Student: What surface does this 93-residue minibinder cover on its target, a Fic family protein from Prevotella?

Target sequence: MMPTSNHQQKEVLTALLTGERHIQKLMNVCGYKDRDSFRKSVLNVMIEKEWVTMTLPDKPKSKSQRYVITEKDKKEI

Starting binder: SIDAILRVANNMMSRVAKKYPKKAKAFSEDAKLLTKQVEEEALKLAPKTPIPATPEGALKVMDDVLQSIKDPKLKKRFDFLLDAYILEIDDQQ

Folding the sequences together gives this model.
């Protein structure tokens, strides 16, 4: 079953409910293989919507970068 | 020191081999060459690199090593190792 963009966003939020995650984990749960494409099409959109924030905003491509669900988004889930 | 950095890198490789056997198989046939070149790049970082106490600290040090690798084939293989280690870290949460 192929996930859509909206389903991928839901998968990301679900993974982030149990802790901060690196991009590779989020890609893995979404079945996504291209890291740059996943960042542009899924993560950056969710960051713009303020659903997700970066722990290292000054180093967006660092392997240490983790993503965290916002408090407002936790209440809506 | 360099010995602490290399111990962390070897620990990462060993943990990946145990948990992700398909990735470990593709990786292990070149692991000796990768370890040697990672050691070479880690020597350049060792004087200024504190001993990592946590898996996140180890990842940060290894990412610095990754950025210093100039050989694109080795860099891609080390990138793959770090991605497998990241999955291990996140699965432990």
């Amino acid at each position: 079953m192929m996930p859509t963009s909206n389903h991928q966003q839901k998968e990301v939020l679900t993974a982030l409910l149990t802790g901060e995650r690196h991009i590779q984990k989020l890609m893995n749960v979404c079945g996504y293989k291209d890291r740059d494409s996943f960042r542009k099409s899924v993560l950056n959109v969710m960051i713009e919507k303020e659903w997700v924030t970066m722990t290292l905003p000054d180093k967006p491509k660092s392997k240490s970068q983790r993503y965290v669900i916002t408090e407002k988004d936790k209440k809506e889930i | 020191s360099i010995d602490a950095i290399l111990r962390v890198a070897n620990n990462m490789m060993s943990r990946v081999a145990k948990k992700y056997p398909k990735k470990a198989k593709a990786f292990s046939e070149d692991a000796k060459l990768l370890t040697k070149q990672v050691e070479e790049e880690a020597l350049k970082l060792a004087p200024k690199t504190p001993i990592p106490a946590t898996p996140e600290g180890a990842l940060k040090v290894m990412d610095d090593v990754l950025q210093s690798i100039k050989d694109p084939k080795l860099k891609k293989r080390f990138d793959f190792l770090l991605d497998a280690y990241i999955l291990e870290i996140d699965d432990q949460q």

Tutor: It covers a largely positive patch: R21, H22, K63 and R66 in the target's loops, and Q24, K25 and R35 in its helices. The binder meets it mainly with helices 3 and 4. Every structure and binding effect here is computed, not measured. Each variant is built from and compared with the reference, the best design so far.

Student: Does the binder swap D83->F reduce predicted binding?

Tutor: Yes, it reduces it. D83, on helix 4, rests against target Q24 and forms salt bridges with R35 and K63. Phenylalanine is bulky and cannot pair with those charges, which probably explains the loss, though the variant has no reliable modelled position.

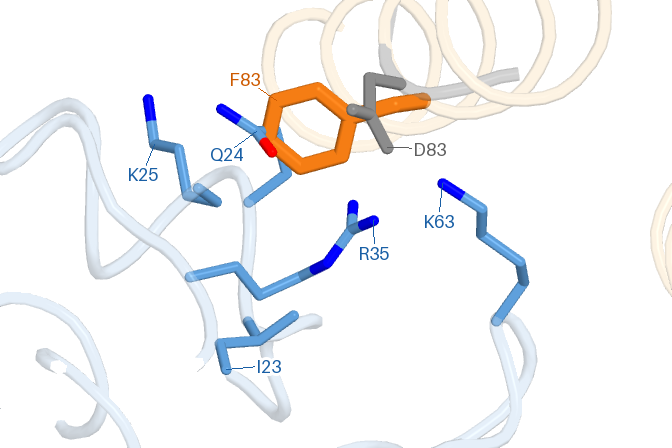
D83->F overlaid on the reference pose, with the old side chain gray, the new one orange, and target Q24, R35 and K63 blue. Each close-up shows one of several predicted models, with close polar atoms joined by dashes; the text counts only contacts that most of the models share.

Student: Does D79->F + D83->E + D90->T raise, lower or preserve binding?

Tutor: It lowers predicted binding. On helix 4, D79 and D83 pair with target R35 and K63, while D90 hydrogen-bonds to target H22. The variant's placement is uncertain. Removing acids from a positive site is a plausible cause, but no single swap can be blamed.

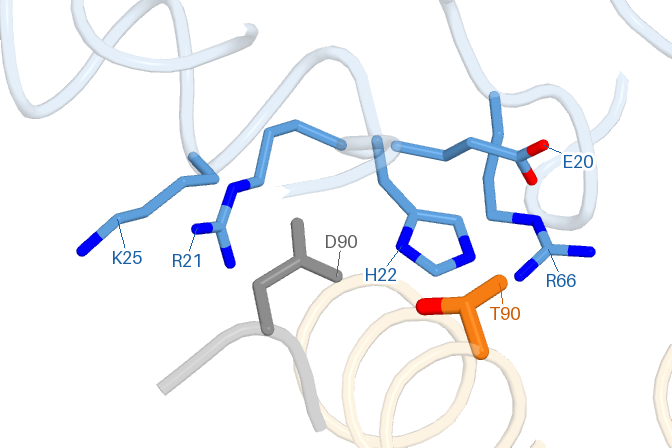
D90->T overlaid on the reference pose, beside target R21, H22 and K25.

Student: What is the expected effect of E56->Y + L66->I?

Tutor: Binding is expected to diminish. On helix 3, E56 hydrogen-bonds to target H22 and touches R66, and L66 lies against target K63. No dependable complex emerges. The aromatic ring may suit this spot less than an acid, or isoleucine's branching may fit poorly.

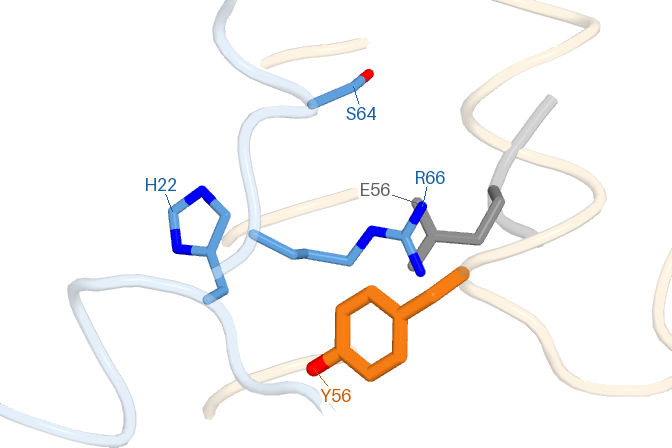
E56->Y with target H22, S64 and R66.

Student: Does L59->K + D63->N weaken binding?

Tutor: Yes, in the prediction. Within helix 3, L59 nestles against target H22 and K63, and D63 hydrogen-bonds to target S62 and the K63 backbone. The new contacts are unresolved, but both swaps make the binder more positive beside a target lysine, which may be unfavorable.

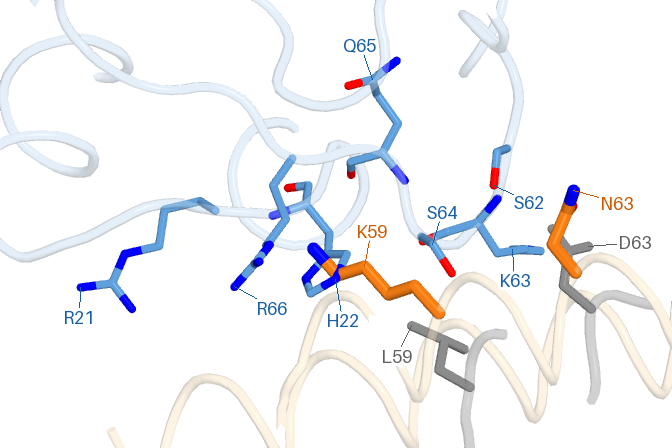
L59->K + D63->N overlaid on the reference pose, near target H22, S62 and K63.

Student: Is binding raised, lowered or preserved by D79->L + D83->N + L87->F?

Tutor: Lowered, as modelled. Helix 4 gives up the charges that pair with target R35 and K63, and a larger ring replaces L87 against target Q24 and K25. I suspect the missing charges, but the swaps come together and the variant cannot be placed with confidence.

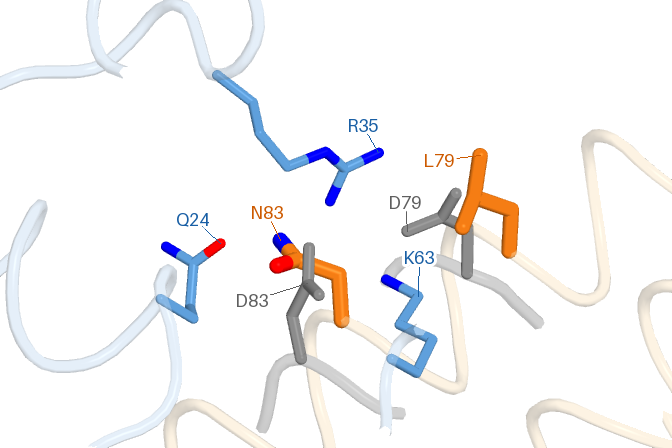
D79->L + D83->N overlaid on the reference pose, with target Q24, R35 and K63.

Student: What should I expect from E56->D + L59->H + L66->Y?

Tutor: Weaker predicted binding. These helix 3 positions meet target H22, K63 and R66. Aspartate has less reach than glutamate, and rings may not fit where the leucines flank target K63. Without a trustworthy bound structure, both ideas remain guesses.

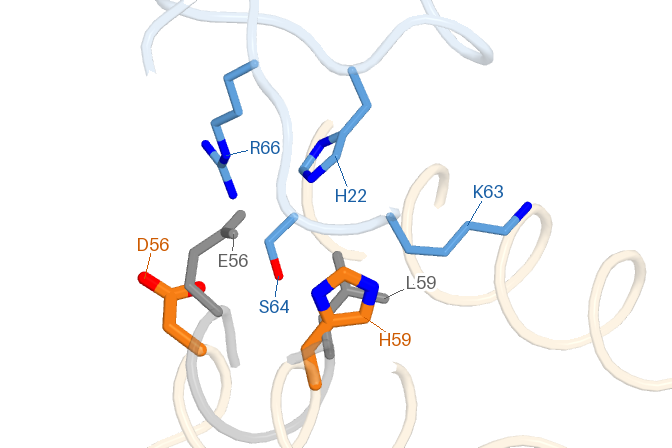
E56->D + L59->H with target H22, K63 and R66.

Student: Does Q93->D reduce binding?

Tutor: No, it increases predicted binding. Q93, in the binder's terminal loop, hydrogen-bonds to the backbone of target E20. Aspartate instead forms a salt bridge with target R21, and that charge pairing likely helps. Binder K60 also trades its closeness to the like-charged target K59 for contact with S64. This variant becomes the reference.

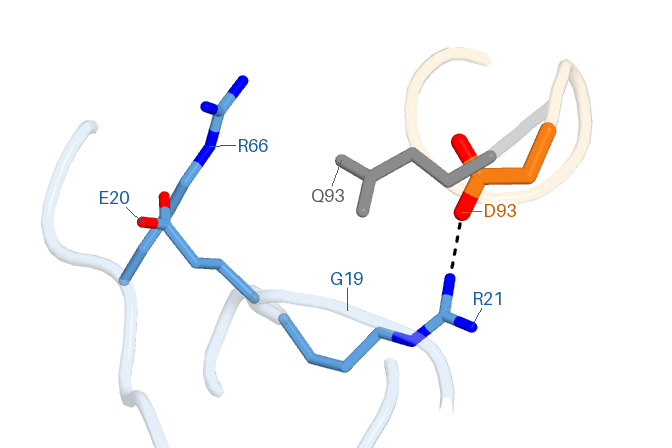
Q93->D with target E20, R21 and R66.

Student: Does L74->K raise, lower or preserve binding?

Tutor: It roughly preserves computed binding. Neither side chain at this helix 4 position keeps contact with the target, which probably explains the tolerance. Elsewhere, binder K60 shifts from target S64 back toward K59, and binder D90 touches target R21. The swap is not kept.

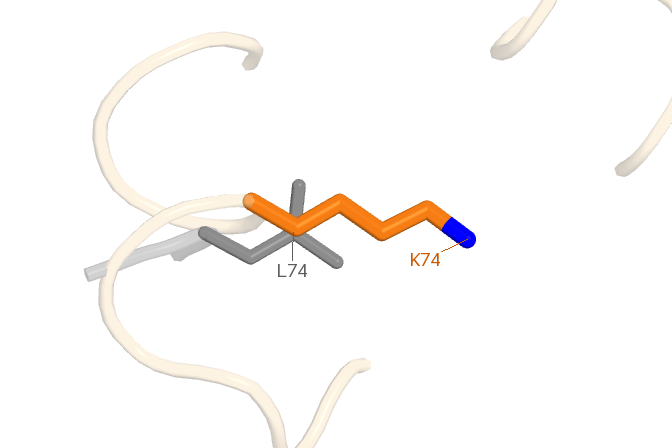
L74->K, with no target residue close enough to draw.

Student: What is the expected effect of T49->P + D90->E + D93->E?

Tutor: It is expected to enhance binding. E90 keeps the hydrogen bonds that D90 makes to target H22 and its backbone, and adds a salt bridge with R21, plausibly through longer reach. Binder residue 93 switches its pairing from target R21 to R66, while loop position 49 has no lasting target contact. Binder D91 loses its bridge to target K25, and binder K60 moves near target K59. The credit cannot be divided, and all three swaps enter the reference.

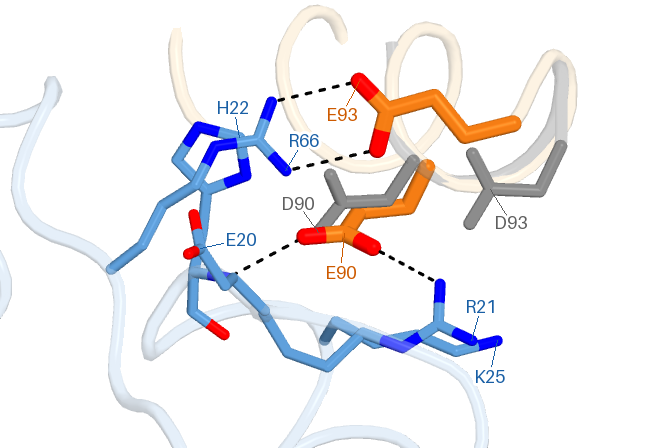
D90->E + D93->E with target R21, H22, K25 and R66.

Student: Does Q37->M + E41->Y reduce binding?

Tutor: No, modelled binding increases. These helix 2 positions make no steady target contact before or after, and binder L87 stops touching target K25, so the contacts do not explain the gain. An effect on the binder's own fold is possible. Both swaps are carried forward.

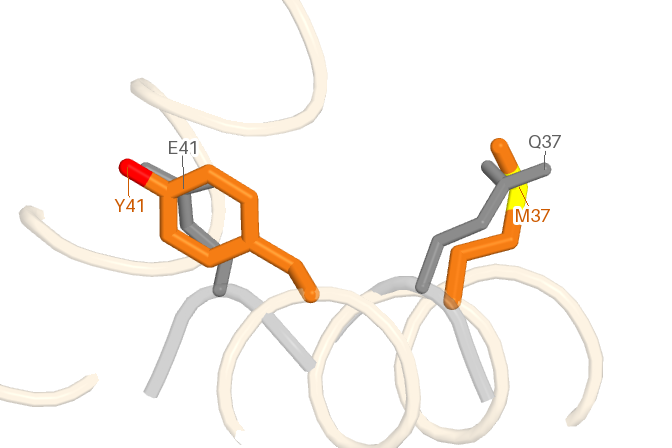
Q37->M + E41->Y, with no target residue near enough to show.

Student: Does E56->N + K60->R + D79->Q raise, lower or preserve binding?

Tutor: It lowers predicted binding sharply. In the current reference, binder E56 forms a salt bridge with target R66, and binder D79 with target R35 and K63. Neutral amides cannot replace those charges, and arginine leaves position 60 positive beside target K59. That may account for the drop, though how the variant sits is unclear.

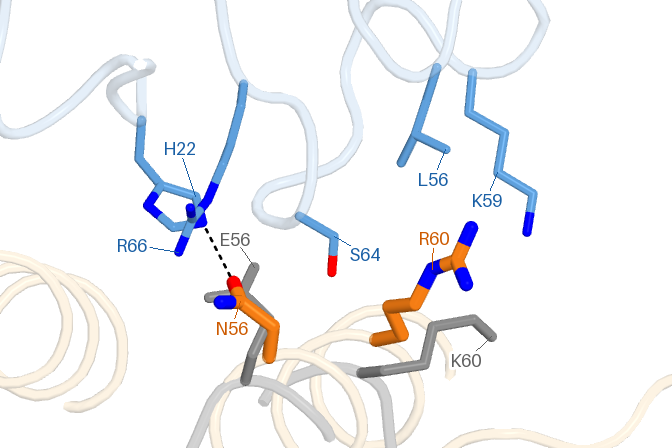
E56->N + K60->R with target H22, K59 and R66.

Student: What is E39->K expected to do?

Tutor: It is expected to have essentially no effect on binding. Neither residue at this helix 2 position holds on to the target, suggesting that a charge reversal can be tolerated away from the interface. The reference stays as it is.

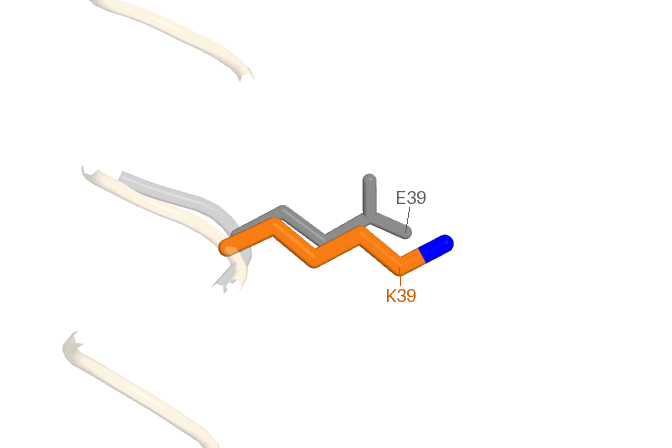
E39->K, with no target residue within drawing range.

Student: Does D79->T + I86->H + E90->Q reduce binding?

Tutor: Yes, the predicted loss is large. Helix 4 loses the acid facing target R35 and K63 and the acid facing R21. A polar ring also replaces I86, which lies against target H22 and K63. Any of these could matter, and there is no convincing bound arrangement to inspect.

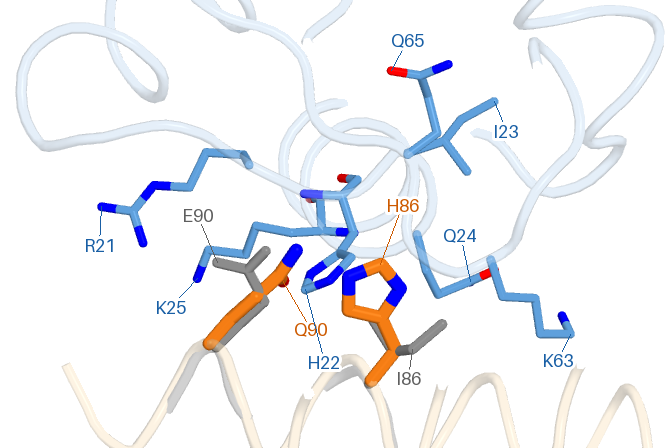
I86->H + E90->Q overlaid on the reference pose, near target R21, H22 and K63.

Student: Is binding raised, lowered or preserved by D79->E + I86->M + E90->D?

Tutor: Greatly lowered, by the prediction. Binder E79 only grazes target K63, without D79's bridges to R35 and K63. Binder D90 retains hydrogen bonds to target H22 but loses the R21 bridge, while M86 touches the same residues as I86. Target K63 also loses its bridge to binder D83 and its contact with binder L59. New contacts from binder L87 and D91 to target K25, and binder I89 to target H22, apparently fail to compensate. Net charge is unchanged, so side-chain geometry seems to matter.

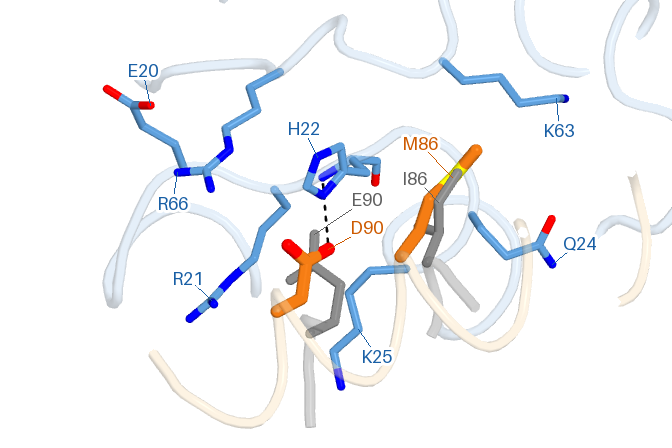
I86->M + E90->D with target R21, H22, K25 and K63.

Student: What is the expected effect of E56->Q alone?

Tutor: Binding is expected to diminish. Glutamine keeps the hydrogen bond to target H22 and adds one to the S64 backbone, but the salt bridge with R66 disappears. Since the side chains are similar in size, this points to the value of the negative charge.

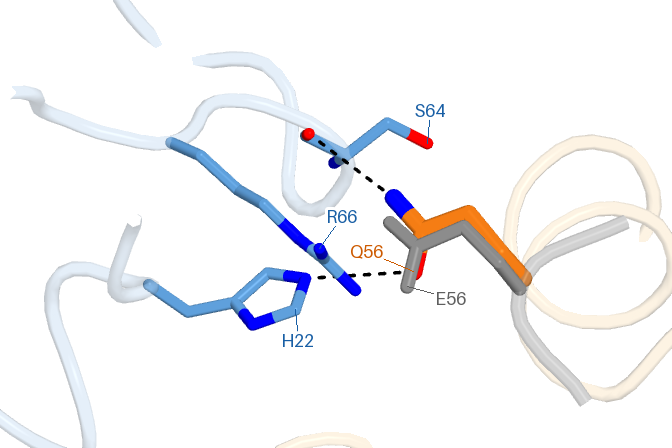
E56->Q with target H22, S64 and R66.

Student: Does E56->K reduce binding?

Tutor: Yes, computed binding falls steeply. The hydrogen bond to target H22 and the bridge to R66 both go, and lysine puts a positive charge beside that arginine. Repulsion would help explain why this costs more than neutral glutamine.

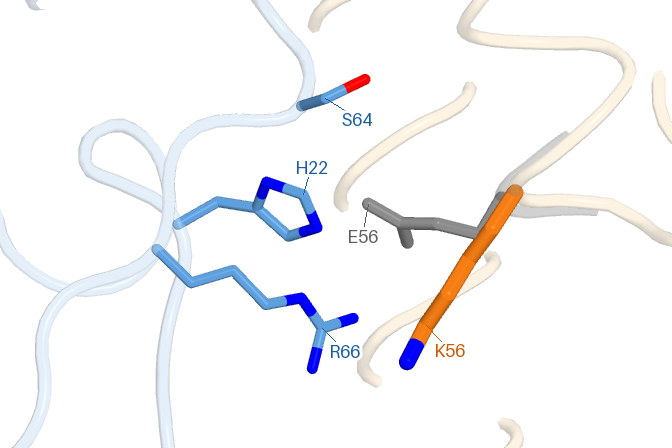
E56->K with target H22, S64 and R66.

Student: Does E56->Q + D83->A + E90->W raise, lower or preserve binding?

Tutor: It lowers predicted binding by a wide margin. The binder loses acids that pair with target R66, R35, K63 and R21, and no reliable placement is found. E56->Q alone costs less, so the small alanine, the bulky tryptophan or both probably add to the loss.

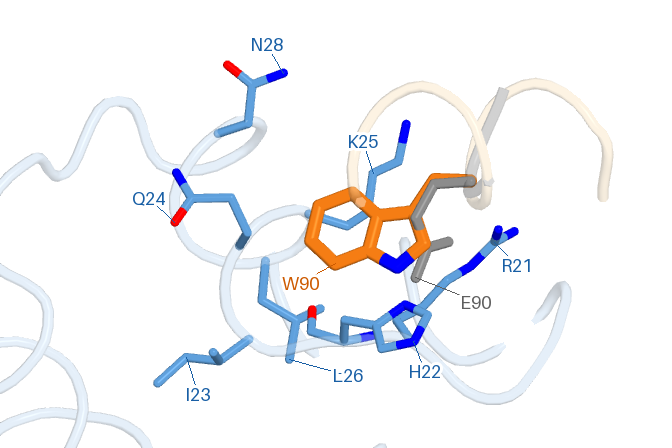
E90->W overlaid on the reference pose, beside target R21, H22 and K25.

Student: Which design comes out best overall?

Tutor: The one carrying Q37->M + E41->Y + T49->P + D90->E + Q93->E. Its predicted binding is far better than the start's, and its interface is modelled with confidence.

Final sequence: SIDAILRVANNMMSRVAKKYPKKAKAFSEDAKLLTKMVEEYALKLAPKPPIPATPEGALKVMDDVLQSIKDPKLKKRFDFLLDAYILEIEDQE

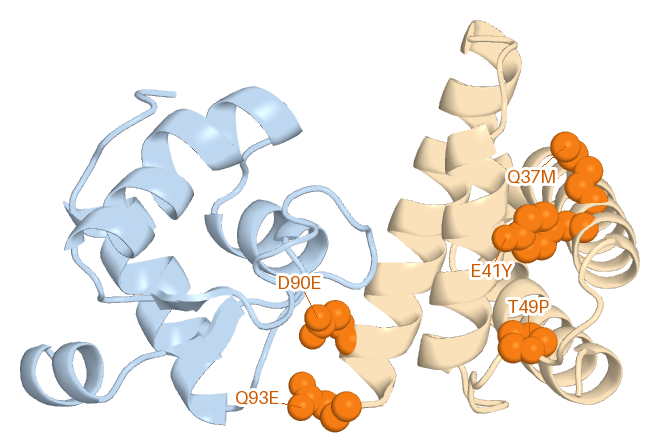
The whole final complex, with the target pale blue, the binder pale orange and side chains that differ from the start as orange spheres.

Student: What does this target want from a binder?

Tutor: The predictions favor well-placed acids: glutamate at binder 56 for target H22 and R66, aspartates at binder 79 and 83 for target R35 and K63, and glutamate at binder 90 for target R21 and H22. Single swaps support 56 and 83, whereas the evidence for 79 and 90 comes from combinations. An acid at binder 93 also appears helpful, although E93 holds no steady contact in the final complex.

The favored design also surrounds target K63 with binder L59, L66, L82 and I86, whose aliphatic side chains suit lysine's hydrocarbon stem, while binder D63 hydrogen-bonds to its backbone. None of these is tested alone. Away from the interface, binder M37 and Y41 are favored as a pair, for unclear reasons.

The predictions argue against neutralizing or reversing the interface acids, replacing them with aromatic rings, or assuming that aspartate and glutamate are interchangeable.